# Redesigning a minibinder against a Bacteroidota lysozyme

Target lysozyme: MKQTLKYLVLHCTATPEGRDVTAADIRRMHTSPKSAGGRGWSKPGYTDIIRLDGTVERIVDNNEDNFVDPWEITNGAKGYNAVSRHVVYAGGCDKNMNPKDSRTAAQKSAMAKYVRDFHAKHPNVKIIGHRDLSPDLNGNGVIEPYEWMKACPSFDVAAWLKEIGITQ

Starting binder: DSEEEVRALMNYHRVMHELEDYALKVIERLMKEGDRADAVKMKKRHKEYMEKLKNMYLEKASVEDLEATLKDFQ

The two are predicted to dock like this:
Amino acid sequence: MKQTLKYLVLHCTATPEGRDVTAADIRRMHTSPKSAGGRGWSKPGYTDIIRLDGTVERIVDNNEDNFVDPWEITNGAKGYNAVSRHVVYAGGCDKNMNPKDSRTAAQKSAMAKYVRDFHAKHPNVKIIGHRDLSPDLNGNGVIEPYEWMKACPSFDVAAWLKEIGITQ
Amino acid sequence: DSEEEVRALMNYHRVMHELEDYALKVIERLMKEGDRADAVKMKKRHKEYMEKLKNMYLEKASVEDLEATLKDFQ
């Protein structure tokens, strides 16, 4: 049973800056058995990946309509996957695995185009970062850094959306 | 990067995400029960363990040691 799309969730791979990650790498990381180091999932976590050079690679088929069909579901955020589409960029950490907005100029351009095209087609779908799905511990309606379950995607999505001209 | 380095990163990511998933489940339950103080306490413990896992990975700890840390958290 398909559900109406509610979110586009932006992710990073949480890998060191300067290291590329391909669609094949994501498939290996997420669907390989745990004995081989993988997550053991039946499907990858993301629909598309934005590589270091800005190339957008499709990981899981998607018809890009206003619904999340069962074959389109990806495992990017537990509890939200039936109503979300996920896009990831390669990076998100410095060399010491500390969170960093490691997006190259090409990735920033590709992500801006991806998000602008998405918003034009789906104006009522919310665009958020993975960390924005963290519990609101103080109940103020804003997810603050101390509440983050993770730093992913390692930049402030709301502020960035303003920079690229998106009001939601 | 060598196959060994790729496997080490994959194992670290797997254990890190399993710890996060457990912590999230507990925090969400505590918040629904109105136990905000304990949710904040679990969130703090979660951050401490995530930092511990990261440092263990950087120091090349075995997957068995990472998994033992996860079990200790749970």
């Amino acid at each position: 049973m398909k559900q109406t799309l509610k979110y586009l969730v932006l992710h990073c791979t949480a890998t060191p800056e300067g290291r590329d990650v391909t669609a094949a790498d994501i498939r290996r990381m997420h669907t390989s058995p745990k004995s081989a180091g993988g997550r053991g999932w039946s499907k990858p976590g993301y629909t598309d990946i934005i590589r270091l050079d800005g190339t957008v690679e499709r990981i899981v088929d998607n018809n890009e309509d206003n619904f999340v069909d069962p074959w389109e579901i990806t495992n990017g955020a537990k509890g939200y996957n039936a109503v979300s589409r996920h896009v990831v960029y390669a990076g998100g950490c410095d060399k010491n695995m500390n969170p960093k907005d490691s997006r190259t100029a090409a990735q920033k351009s590709a992500m801006a185009k991806y998000v602008r095209d998405f918003h034009a087609k789906h104006p009522n779908v919310k665009i958020i970062g993975h960390r924005d799905l963290s519990p609101d511990l103080n109940g103020n309606g804003v997810i603050e850094p101390y509440e983050w379950m993770k730093a992913c995607p390692s930049f402030d999505v709301a502020a960035w959306l303003k920079e690229i001209g998106i009001t939601q | 990067d060598s196959e060994e380095e790729v496997r080490a990163l994959m194992n670290y990511h797997r254990v890190m995400h399993e710890l996060e998933d457990y912590a999230l489940k507990v925090i969400e339950r505590l918040m629904k029960e109105g136990d905000r103080a304990d949710a904040v306490k679990m969130k703090k413990r979660h951050k401490e363990y995530m930092e511990k896992l990261k440092n263990m990975y950087l120091e090349k700890a075995s997957v068995e040691d990472l998994e033992a840390t996860l079990k200790d958290f749970q």

All structures and binding changes described here were computed, not measured.

## Round 1: I27W

I27, on the binder's first helix, lay against the target's P135 and M149. With tryptophan there, predicted binding was about the same. The ring met the target's L137 and E144 instead, and binder E20 lost its salt bridge to target K150, so the extra bulk apparently just traded contacts.

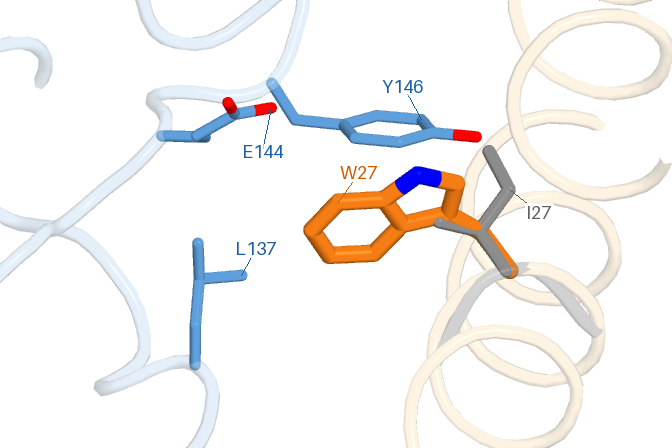
I27W near target L137, E144 and Y146, with the old binder overlaid on the new pose (old side chain gray, new orange, target residues blue). These views use one predicted model apiece and draw its polar contacts as dashes; only those that persist from model to model count as bonds in the text.

## Round 2: E20Q

Binder E20, in helix 1, touched the target's M149 and formed a salt bridge with K150. Removing its charge left predicted binding essentially unchanged. Glutamine hydrogen-bonded to K150 and the M149 backbone, which probably compensated.

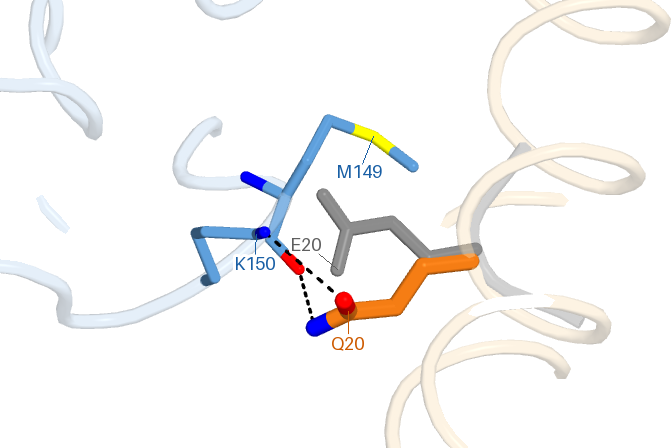
E20Q beside target M149 and K150.

## Round 3: R7Q/R36H

Binder R7 grazed the target's R28 and A36, while R36, in helix 2, touched N138 and L137 and bonded to the latter's backbone. Predicted binding held level. Q7 gained a hydrogen bond to the A36 backbone and H36 only brushed L137; gain and loss may have cancelled.

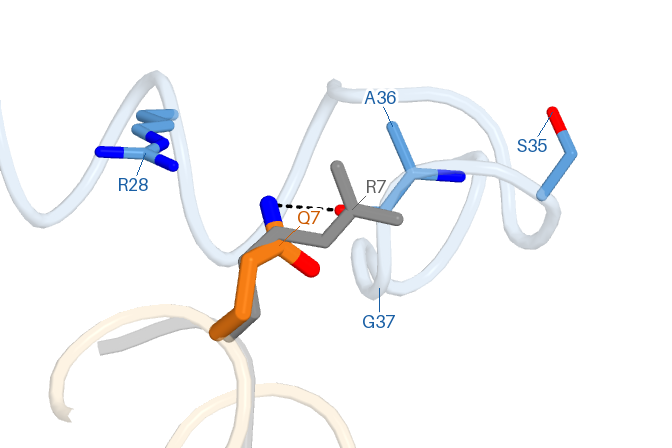
R7Q with target R28, S35, A36 and G37.

## Round 4: K54Y

K54, in the binder's second helix, rested on target M97 and hydrogen-bonded to N98. Tyrosine made predicted binding weaker. It kept both contacts and added a bond to the N96 backbone, but binder E3 and M10 lost target R28, and binder V40 lost L137. Accommodating the ring may have shifted the binder at the expense of distant contacts.

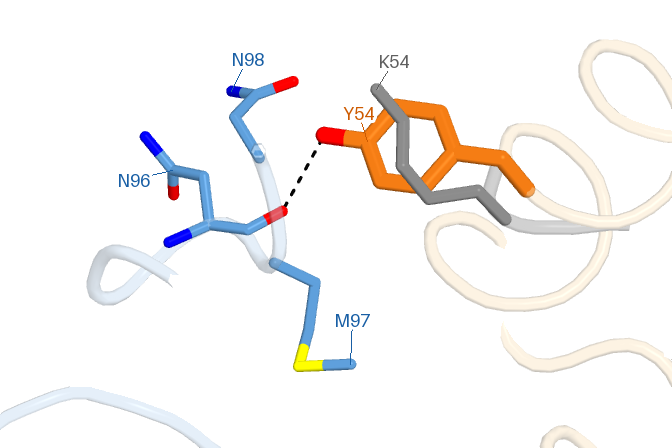
K54Y against target N96, M97 and N98.

## Round 5: I27V

Binder I27, against the target's P135 and M149, was shortened by one carbon. Predicted binding hardly moved. Valine kept only P135, suggesting that this position's contact with M149 was dispensable.

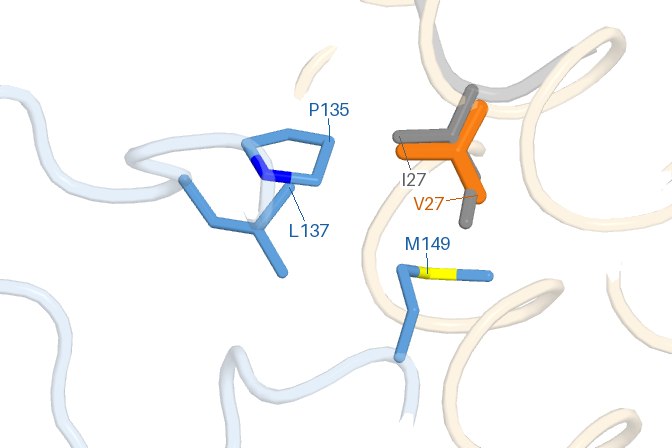
I27V near target P135, L137 and M149.

## Round 6: H13Q

H13, in the binder's first helix, sat against target A14 and hydrogen-bonded to its backbone. Predicted binding was stronger with glutamine, and this became the best design so far. Q13 bonded to the backbones of both T13 and A14, and binder H17 gained contact with target W41, although binder H46 lost a backbone bond to M149. A flexible amide probably fitted this loop better than a rigid ring.

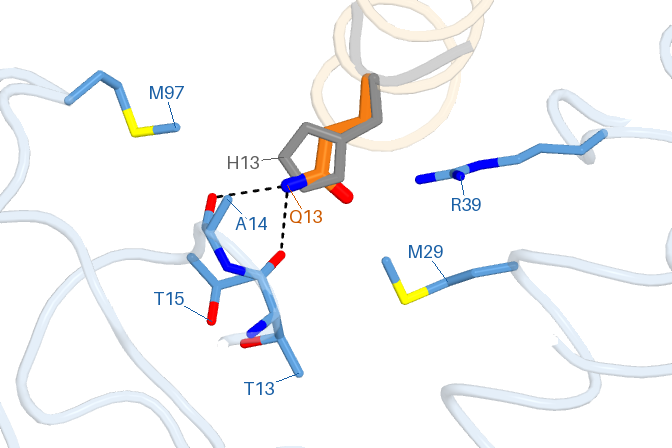
H13Q among target T13, A14, T15, M29, R39 and M97.

## Round 7: E28K

Binder E28, in helix 1, only skimmed the target's P135. Reversing its charge had no real effect on predicted binding. The lysine found no lasting partner, as might be expected at the interface's edge.

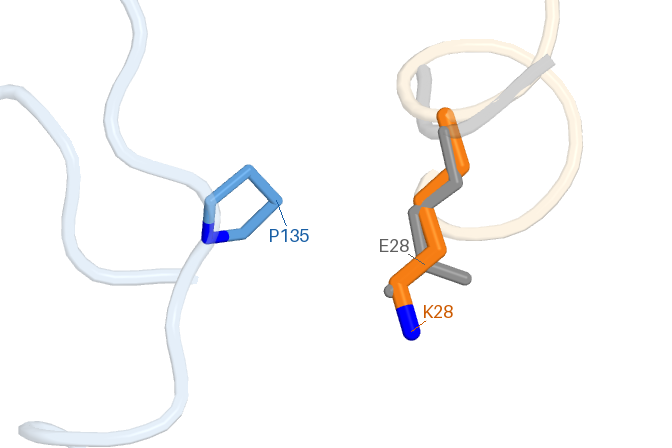
E28K near target P135.

## Round 8: H17Q/K43H

Binder H17 leaned on the target's R39 and W41. K43, in helix 2, touched target L137, E147, W148 and M149 and bonded to the W148 backbone. Together the changes gave stronger predicted binding, and both joined Q13 in the best design so far.

Q17 kept its neighbours and added a hydrogen bond to R39. H43 gave up M149 but bonded to the backbones of both E147 and W148. Nearby, binder K47 gained a bond to the W148 backbone and binder M50 reached target K150. Better hydrogen bonding on both helices is a plausible explanation, but neither change was tested alone.

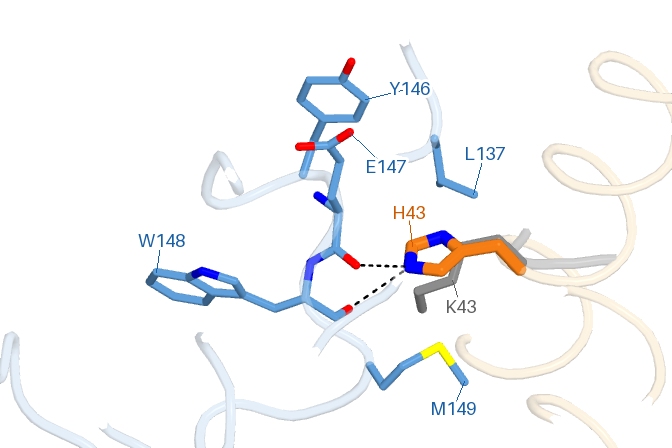
K43H with target L137, Y146, E147, W148 and M149.

## Round 9: D1W/Q13L

The binder's N-terminal D1 formed a salt bridge with target R19, and Q13 held the T13 and A14 backbones. Predicted binding stayed comparable. W1 lay against the target's P16 and R19, while L13 made only light contacts. Either the tryptophan offset the lost bonds, or the earlier gain owed something simply to removing histidine.

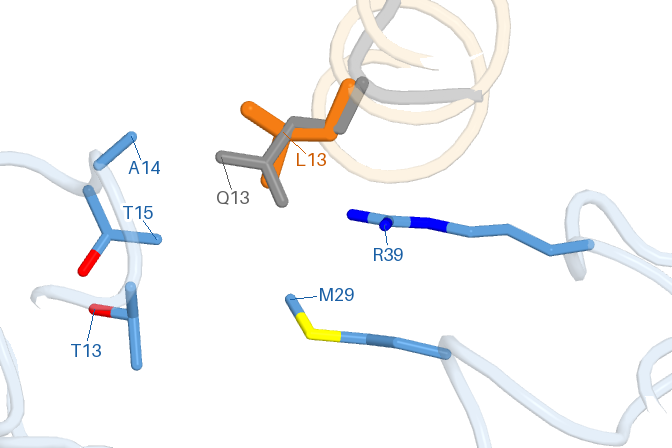
Q13L among target T13, A14, T15, M29 and R39.

## Round 10: M31L

Binder M31, late in helix 1, rested on target L137. Leucine made no appreciable difference to predicted binding. It merely brushed P135, D136 and L137, so a snug fit here seemed unnecessary.

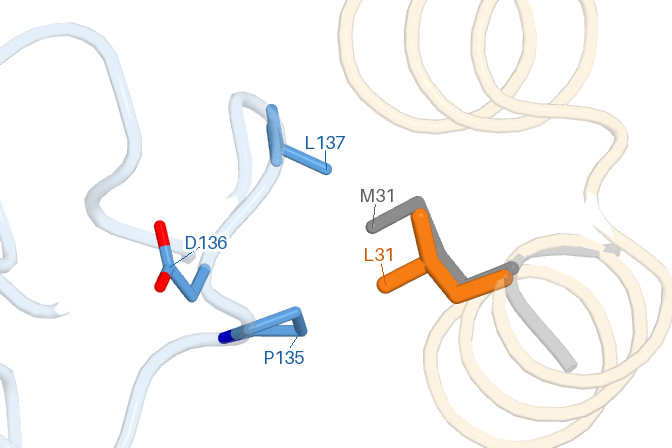
M31L beside target P135, D136 and L137.

## Round 11: Y12Q/A23I

In helix 1, binder Y12 lay against target M97, and A23 grazed M149. The pair weakened predicted binding. Q12 had no stable contact, and I23 still only grazed M149. Binder E20 and M50 lost packing against target K150, and K47 lost its W148 bond. Losing the aromatic ring beside M97 or adding bulk at 23 could each be responsible.

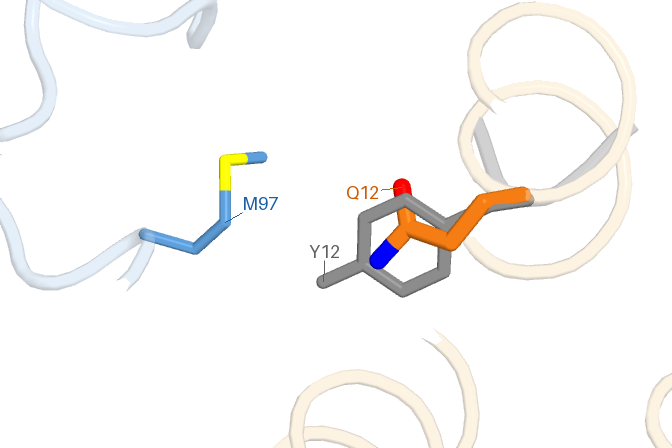
Y12Q near target M97.

## Round 12: R36L

Binder R36 hydrogen-bonded to the backbones of target L137 and N138. Predicted binding was much the same with leucine. L36 made no persistent contact, while binder M31 picked up target P135. The arginine's bonds, probably exposed to water, seemed to contribute little.

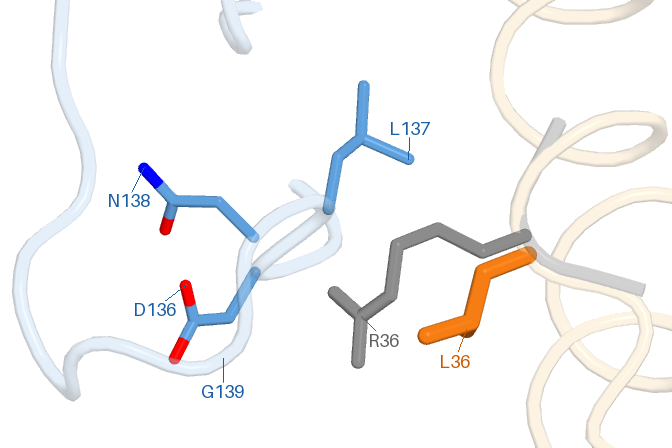
R36L by target D136, L137, N138 and G139.

## Round 13: Y12L/L24K

Binder Y12 touched target M97, and L24, further along helix 1, covered P135 and M149. Predicted binding came out weaker. L12 scarcely reached M97, and K24 only skimmed the target's K78, Y80, L133 and M149. Binder K47 and M50 again lost W148 and K150. A charge probably suited this nonpolar patch poorly, especially near K78, but the missing tyrosine, shared with round 11, could also explain the result.

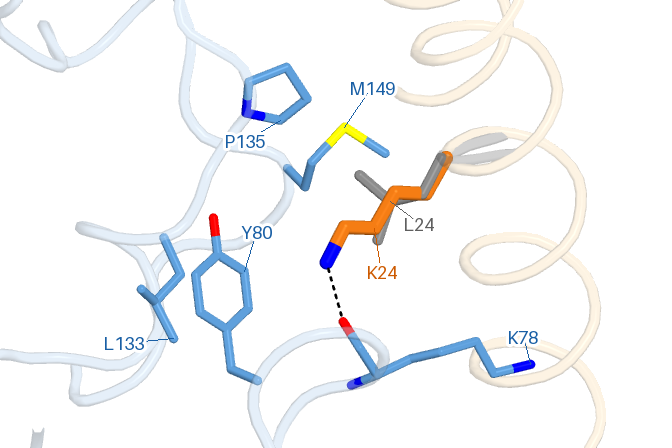
L24K among target K78, Y80, L133, P135 and M149.

## Round 14: E3D

Binder E3, early in helix 1, formed a salt bridge with target R28. Shortening it left predicted binding effectively level. Aspartate made no lasting contact, so this peripheral bridge was apparently expendable.

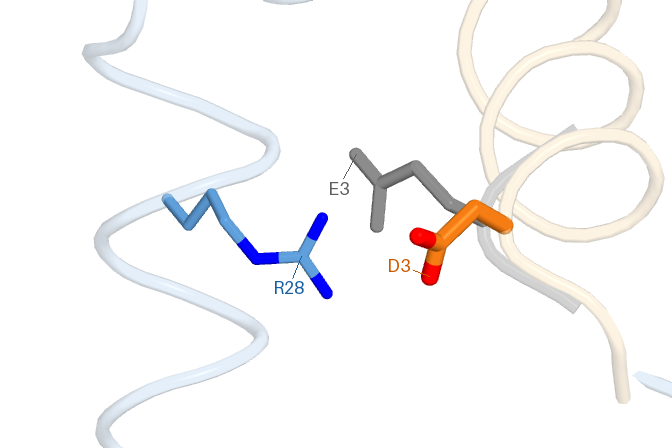
E3D near target R28.

## Round 15: E3D/A23R

The change at binder E3, the partner of target R28, was combined with arginine at A23, which grazed target M149. Predicted binding was far weaker. D3 again made no lasting contact. R23 pressed against M149, while binder L24 lost P135 and I27 lost both P135 and M149. Since E3D alone was neutral, arginine was the likely cause, its long, charged side chain perhaps prying the helix off this hydrophobic patch.

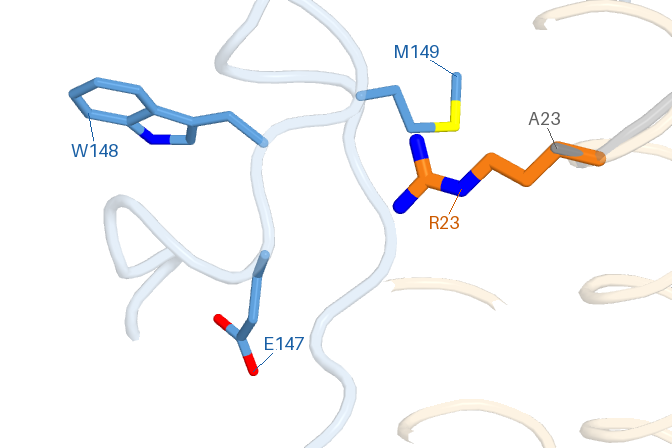
A23R with target E147, W148 and M149.

## Round 16: R7K

In the best design so far, binder R7 touched target A36 and bonded to its backbone, but sat near the like-charged R28. Lysine brought no clear shift in predicted binding. It lost A36 and only brushed R28, perhaps giving up a bond while easing repulsion.

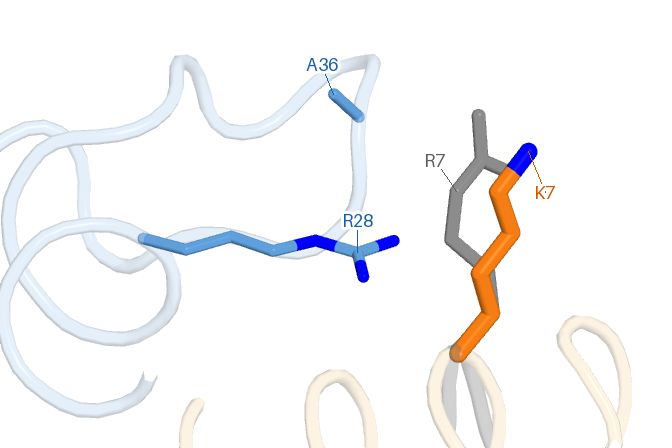
R7K near target R28 and A36.

## Round 17: D1Y/K54L

Binder D1 paired with target R19, and K54 contacted M97 and N98. Predicted binding remained similar. Y1 lay against R19 and L54 kept M97, though the N98 bond disappeared, as did binder K47's bond to W148 and L58's contact with N96. Leucine's apparent tolerance suggested that round 4 suffered from the tyrosine's shape rather than the lost charge.

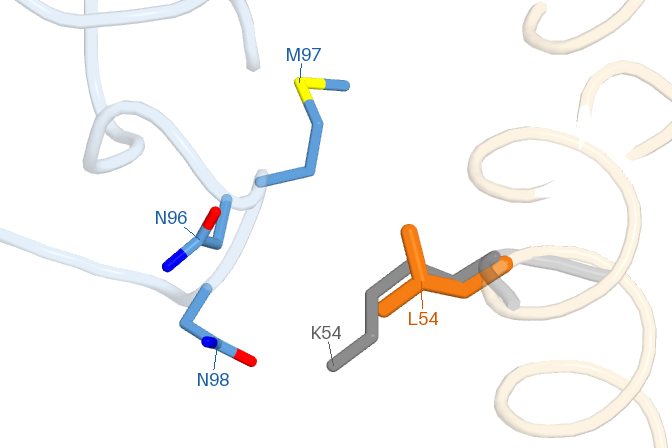
K54L against target N96, M97 and N98.

## Round 18: R14Q

Binder R14, in helix 1, lay along the target's K34 and R39. Glutamine left predicted binding about where it was. It kept only R39, and relief from neighbouring positive charges may have balanced the lost contact.

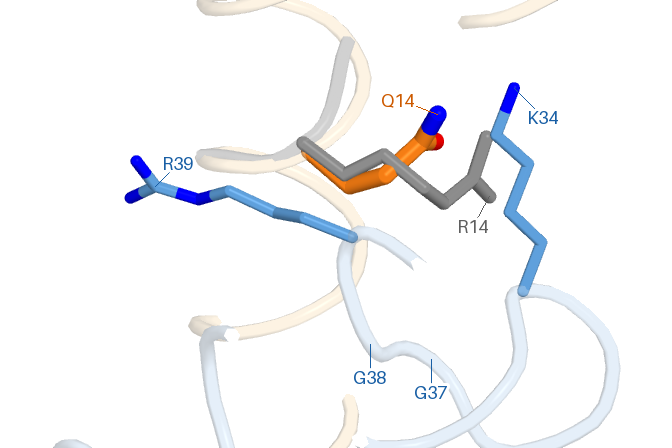
R14Q with target K34, G37, G38 and R39.

## What this target wants

The best design overall came from round 8 and carried H13Q/H17Q/K43H. Its predicted binding was far stronger than the starting binder's, with a confidently modelled interface.

Final binder: DSEEEVRALMNYQRVMQELEDYALKVIERLMKEGDRADAVKMHKRHKEYMEKLKNMYLEKASVEDLEATLKDFQ

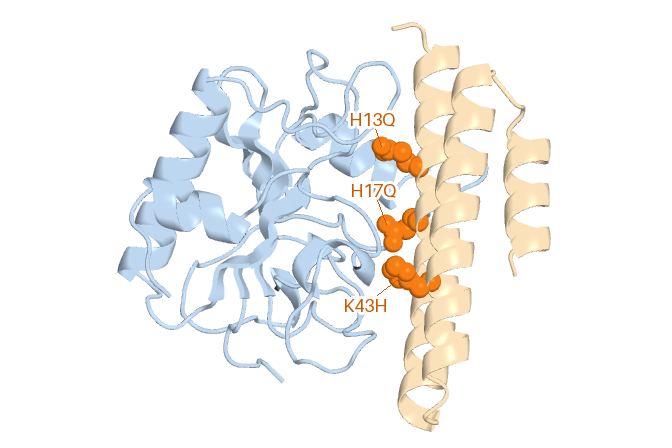
The final complex, with the target pale blue, the binder pale orange and the changed side chains as orange spheres.

The predictions favor medium-sized polar side chains that hydrogen-bond to the target's loops. On the binder, that means glutamine at 13 for the T13 and A14 backbones and, as a pair, glutamine at 17 for R39 and histidine at 43 for the E147 and W148 backbones.

They also favor keeping nonpolar residues at binder positions 24 and 27, over target P135 and M149, with a small alanine at 23 and tyrosine at 12 beside M97. The evidence for 12, 23 and 24 came from paired changes, while 27 tolerated both valine and tryptophan.

The changes to avoid are a large, charged residue at binder position 23, tyrosine at 54 and possibly lysine at 24. Binder positions 1, 3, 7, 14, 20, 28, 31 and 36 accepted the substitutions tried, even when salt bridges were lost. A new local contact did not ensure stronger predicted binding when contacts elsewhere gave way.